# Interface substitutions in a minibinder against a putative bacterial pterin-4-alpha-carbinolamine dehydratase

Target dehydratase sequence: MTEILNDADRDALLAELGPKGWTLTDDGKGIQCQFKFGTFPEALGWMVRMGIIAEKMNHHPEWTNVYNRVDVTLTSHDAGGLTTLDAKLARKMSAD

Starting 64-residue minibinder: QESFEELLRRFRPAREEILDGDDEDEEAQDERIEELSELLDELEEYMEQDPEAIAIFIRALARQ

The site is largely helical. Target L44, V48, I52 and I53 form a hydrophobic strip beside R49, with T39, P41 and E42 at one end and E55, K56, K88 and K92 at the other. All three binder helices contact it, as does the loop after helix 1.

Structures and outcomes are computed rather than measured, with each effect inferred from a model's assessment of the predicted interface. Each mutant is made from and compared with the incumbent, the best design so far, and its substitutions are carried forward only where stated.

## The hydrophobic strip and its edges

Under L36M and F57A, predicted affinity for the target falls sharply. In the incumbent, binder L36 on helix 2 lies against target R49 and I52, while binder F57 on helix 3 covers target L44 and V48. The mutant cannot be placed reliably on the target. Removing the aromatic ring may leave a cavity, although the more flexible methionine could also contribute.

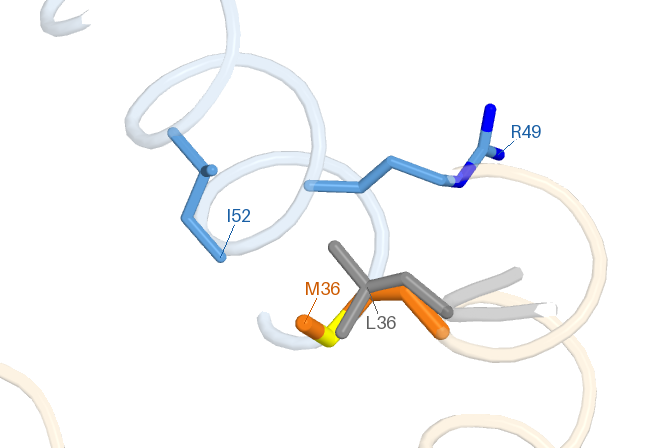
L36M beside target R49 and I52, with the old side chain in gray, the new one in orange and target residues in blue. Throughout, dashed lines are the polar contacts of just the one model drawn; the description keeps to bonds found in a majority of the models.

Relative to the incumbent, G21E, M47W and F57V make the modelled interaction much weaker. Binder G21 originally forms a backbone hydrogen bond to target K56, and binder M47 rests on target P41. No dependable complex emerges, so the added loop charge, the bulky tryptophan and the shortened side chain at 57 all remain possible causes.

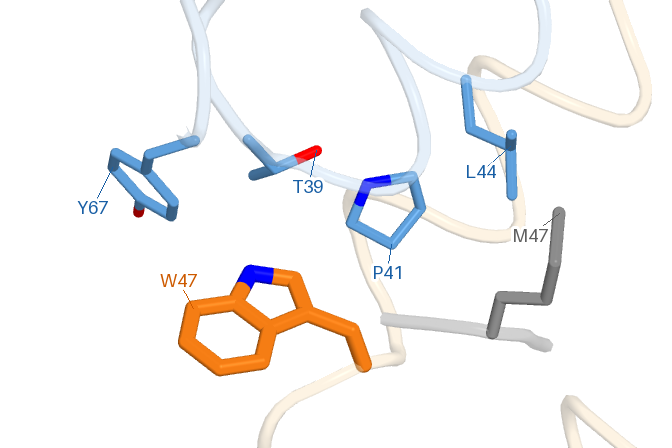
M47W, superimposed on the incumbent's pose, with target T39, P41, L44 and Y67.

The mutant carrying F11K, L19K and M47V is predicted to bind far worse. On helix 1 of the incumbent, F11 contacts target V48 and I52, and L19 lies across target I52, E55 and K56. The mutant's binding mode is uncertain. Lysines would bring charge to a largely nonpolar patch near target K56, a plausible penalty that cannot be separated from that of M47V.

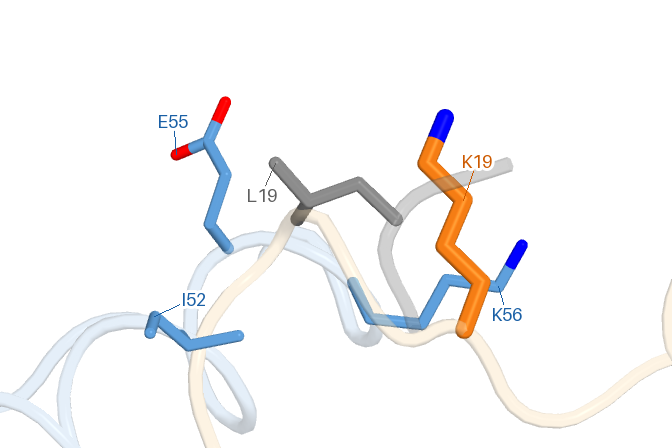
L19K, overlaid on the incumbent's pose, with target I52, E55 and K56.

With I18Y, L36A and E44Y, computed affinity drops steeply. Binder I18 and L36 both touch target I52 in the incumbent, and binder E44 sits against target P41, E42 and G45. The new contacts cannot be assigned, but adding two large rings while trimming a leucine may spoil the fit between the helices.

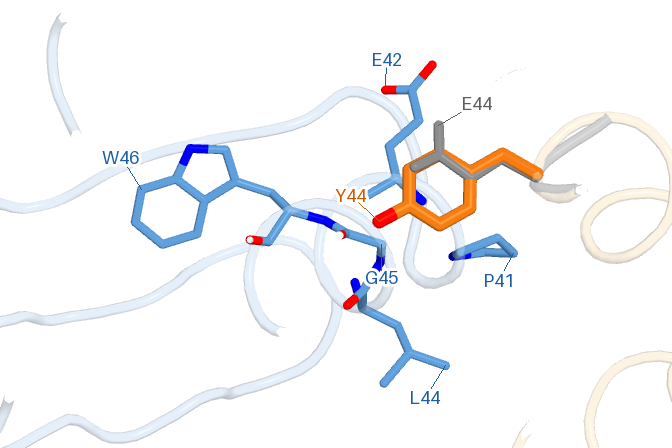
E44Y, placed on the incumbent's pose, near target P41, E42 and G45.

Compared with the incumbent, M47R, E48R and L61Y greatly weaken the predicted interaction. Binder M47 and E48 originally meet target P41, with E48 also hydrogen bonding to target T39, and binder L61 contacts target V48. Arginine at 48 could in principle complement target E42, but the mutant has no trustworthy pose, and any benefit may be masked by altering two hydrophobic side chains.

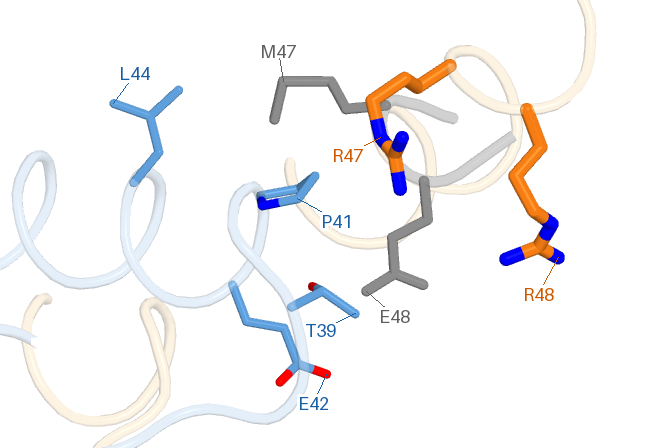
E48R and M47R, overlaid on the incumbent's pose, with target T39, P41, E42 and L44.

The L36Y and F57M mutant is expected to bind much more poorly. Its orientation on the target is unresolved. Tyrosine may crowd target R49 and I52, while methionine lacks the flat ring that covers target V48. Every mutant replacing binder F57 fares badly, though none changes it alone.

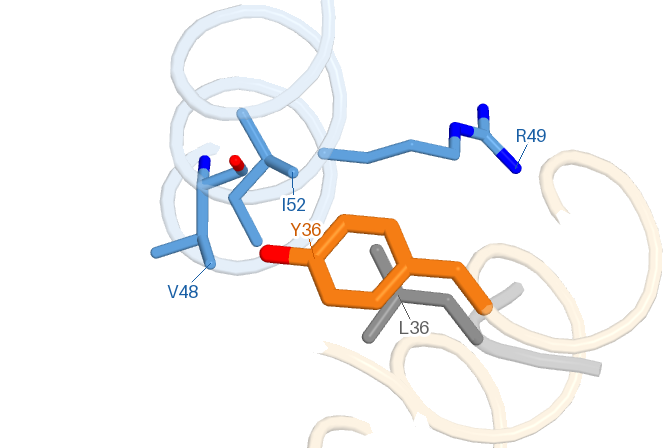
L36Y, superimposed on the incumbent's pose, with target V48, R49 and I52.

## Around target R49, I52 and K56

Under S37T, predicted affinity rises, and this mutant becomes the incumbent. On binder helix 2, both serine and threonine lie against target R49 and hydrogen bond to it, so the contacts alone do not explain the gain. Threonine keeps the hydroxyl, and its extra methyl group may improve the fit against the arginine.

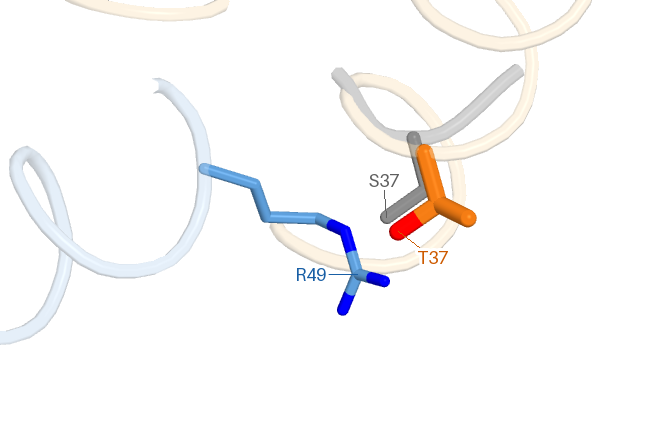
S37T beside target R49.

Relative to the new incumbent, R15H and I33M make the computed interaction far weaker. Binder R15 leans on target I52 beforehand, and binder I33 on target I53. The mutant yields no reliable complex. Histidine lacks arginine's long aliphatic stem and methionine lacks isoleucine's branched shape, so either could loosen the packing.

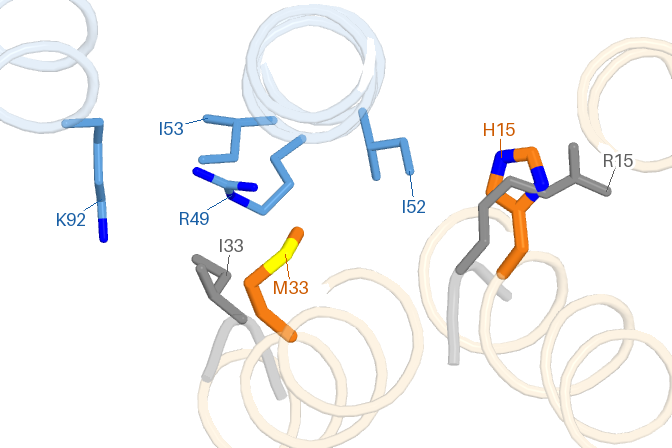
I33M and R15H with target R49, I52, I53 and K92.

The mutant combining G21A, L40T and E44V is predicted to bind better, and all three substitutions are retained. Binder A21 keeps the backbone hydrogen bond to target K56, and binder T40 stays against target R49. Binder V44 contacts target P41 and E42 but no longer G45, and removing a carboxylate beside E42 may help. Elsewhere, binder E26 gains a salt bridge to target K88, while binder D23 and F57 lose packing against target K56 and L44, respectively. No substitution can be credited individually.

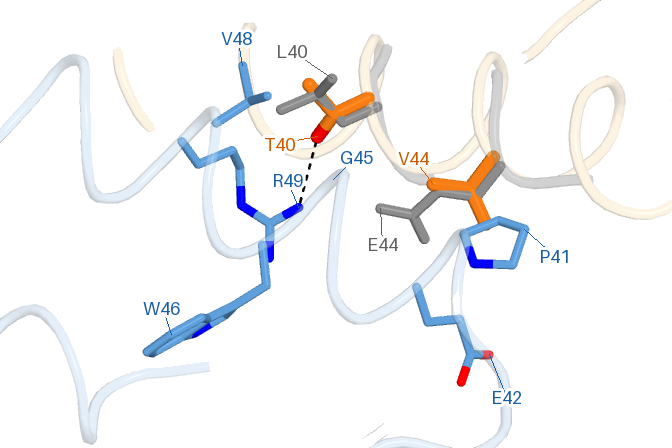
E44V and L40T near target P41, E42, G45 and R49.

With A21L, modelled affinity declines. The binder loop still hydrogen bonds through its backbone to target K56, leaving the loss unexplained by contacts. Since glycine and alanine are both accommodated, this position may prefer a small side chain.

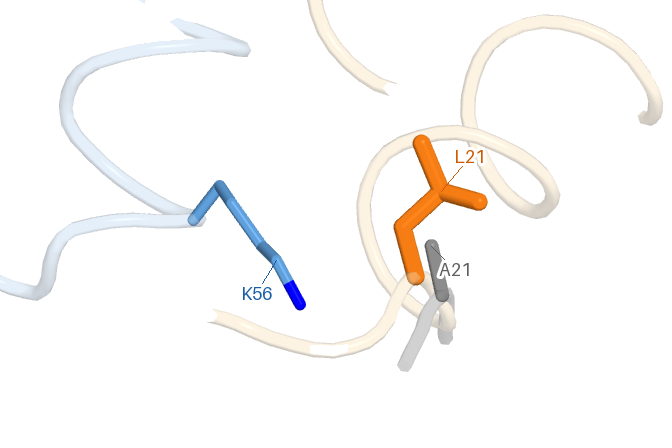
A21L beside target K56.

Against the incumbent, R15W makes the predicted interaction much weaker. Tryptophan on binder helix 1 still touches target I52, so no lost contact accounts for the result. A rigid ring may fit here less well than flexible arginine, which would also be consistent with the mutant containing R15H.

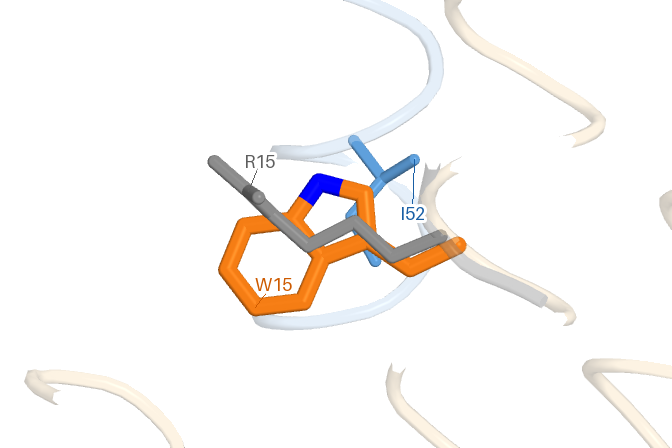
R15W beside target I52.

The I18E and E48Q mutant is computed to bind far worse. It has no well-defined placement on the target. Glutamine at binder position 48 could in principle preserve the hydrogen bond to target T39, whereas glutamate at 18 puts a charge where isoleucine meets target I52. The latter seems the likelier cause, but it is not tested alone.

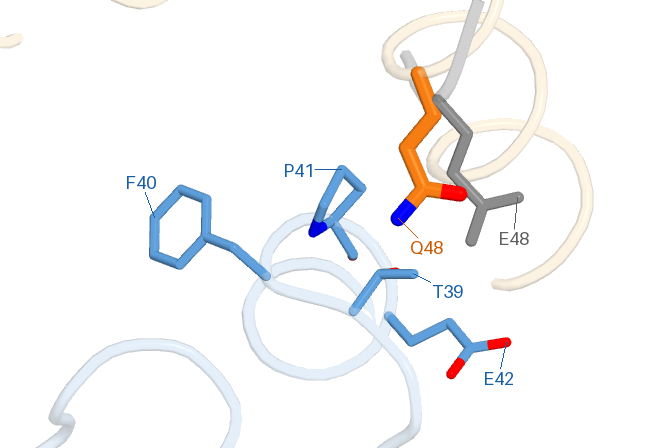
E48Q, laid onto the incumbent's pose, with target T39, F40, P41 and E42.

Under L19F and T40V, expected affinity goes down. Binder F19 preserves leucine's contacts with target I52, E55 and K56, including the backbone hydrogen bond. Binder V40 touches target G45 as well as R49. Valine resembles threonine in shape but has no hydroxyl to offer the arginine, which may matter, although the two substitutions are not separated.

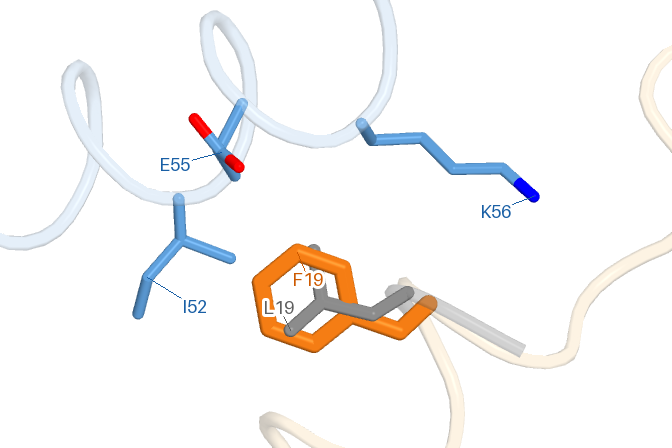
L19F with target I52, E55 and K56.

Relative to the incumbent, R15V, L19F and E48K weaken the modelled interaction. Binder V15 and F19 keep their predecessors' partners. Binder K48 exchanges the hydrogen bond to target T39 for a salt bridge with target E42, while binder E45 comes close to that same acidic residue. The shorter side chain at 15 may cover target I52 less well, outweighing any benefit from the new charge pair.

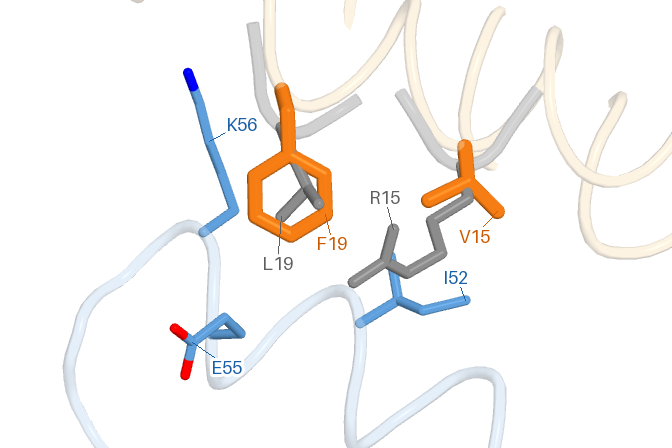
L19F and R15V with target I52, E55 and K56.

The T40E mutant is predicted to bind much worse. Binder T40 lies against target R49, so glutamate might seem complementary, yet no credible complex forms in the model. This position also lies near target G45 and V48, where a carboxylate may be too buried for the arginine to compensate.

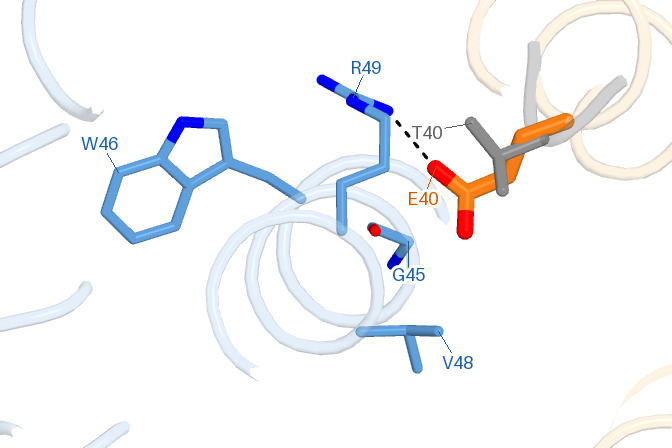
T40E, overlaid on the incumbent's pose, with target G45, W46, V48 and R49.

## The charged ends of the site

With D23Q, E48I and L61I, computed affinity decreases. Binder D23 forms a salt bridge with target K56 in the incumbent, whereas Q23 only grazes it. Binder I48 contacts target P41 and E42 without the hydrogen bond to T39, and binder I61 remains on target V48. The lost polar interactions may cost more than is gained by relieving repulsion with target E42.

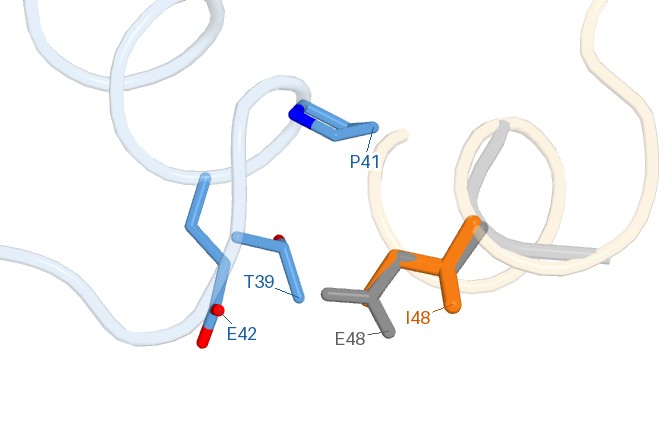
E48I with target T39, P41 and E42.

Compared with the incumbent, L19F and Q29F strengthen the predicted interaction, and both are carried forward. Binder Q29 on helix 2 scarcely reaches target K56, but F29 lies against target I53, K56, K88 and K92, where the lysines' aliphatic stems can cradle a ring. Binder D23 gains packing against target K56, plus a backbone hydrogen bond and salt bridge to target K88, while binder T40 loses its packing against target R49. Because F19 keeps the same partners and also appears in two rejected mutants, F29 is a plausible source of the gain, though unproven.

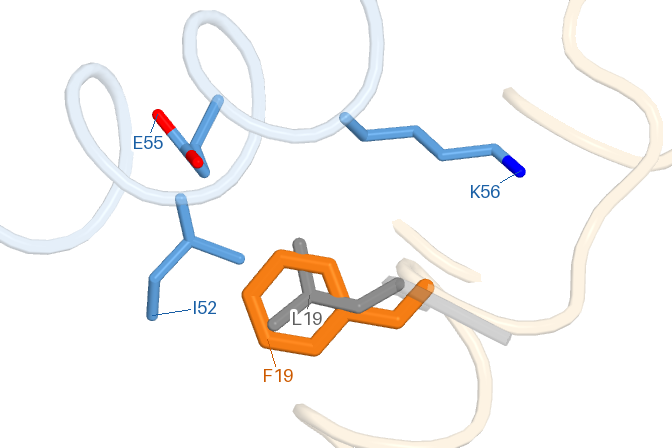
L19F beside target I52, E55 and K56.

The mutant carrying binder substitutions E42G, E48K and I58L is expected to bind better and becomes the incumbent. Binder positions 42 and 58 make no persistent target contact before or after. Binder K48 again gives up the hydrogen bond to target T39 and replaces repulsion with a salt bridge to target E42, although binder E45 now lies near that glutamate. Charge reversal is an attractive explanation, but E48K also occurs in a rejected mutant, and the other substitutions may act through the binder's fold.

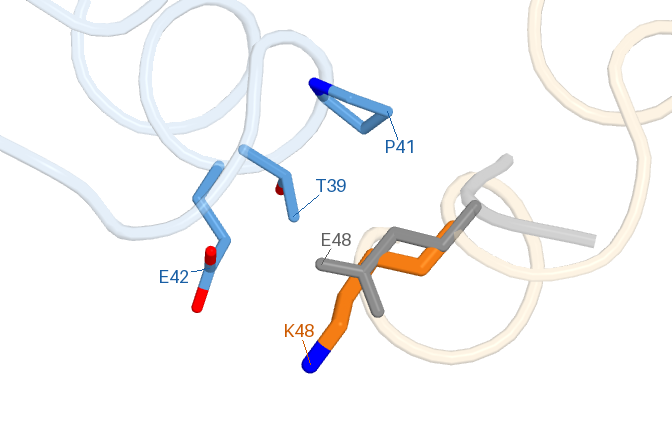
E48K with target T39, P41 and E42.

## The interface as a whole

The best design carries L19F, G21A, Q29F, S37T, L40T, E42G, E44V, E48K and I58L. Its interface is modelled with confidence, and it is predicted to bind far better than the starting design.

Final sequence: QESFEELLRRFRPAREEIFDADDEDEEAFDERIEELTELTDGLVEYMKQDPEAIAIFLRALARQ

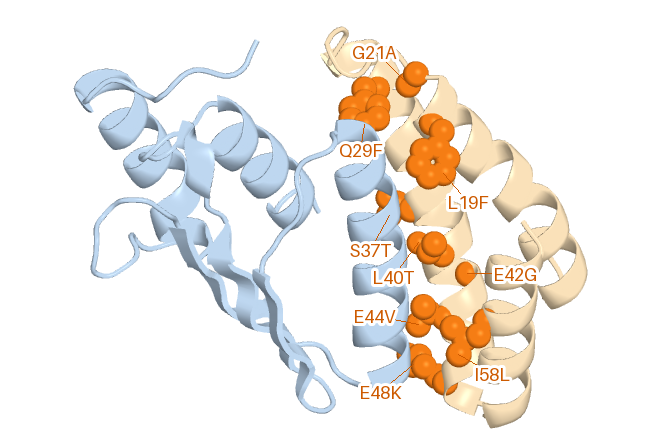
The final complex, with the target in pale blue, the binder in pale orange and side chains that differ from the start as orange spheres.

The predictions favor a binder that keeps target V48, I52 and I53 covered by F11, I18, I33, L36, F57, L61 and the stem of R15. Mutants that shrink, enlarge or add charge to this set fare poorly, although only position 15 is tested alone. Beside target R49, the preference is for small hydroxyl-bearing side chains: binder T37 and T40 both hydrogen bond to it in the final complex.

At the lysine-rich end, the favored binder has a hydrophobic residue at 19, a small one at 21, an aromatic ring at 29 and acidic residues at 23, 26 and 30. Near target P41 and E42, it has valine at 44, methionine at 47 and lysine at 48. Most of these preferences rest on combined substitutions or modelled contacts. The clearest choices to avoid, each predicted to weaken binding on its own, are tryptophan at binder position 15, glutamate at 40 and, less severely, leucine at 21.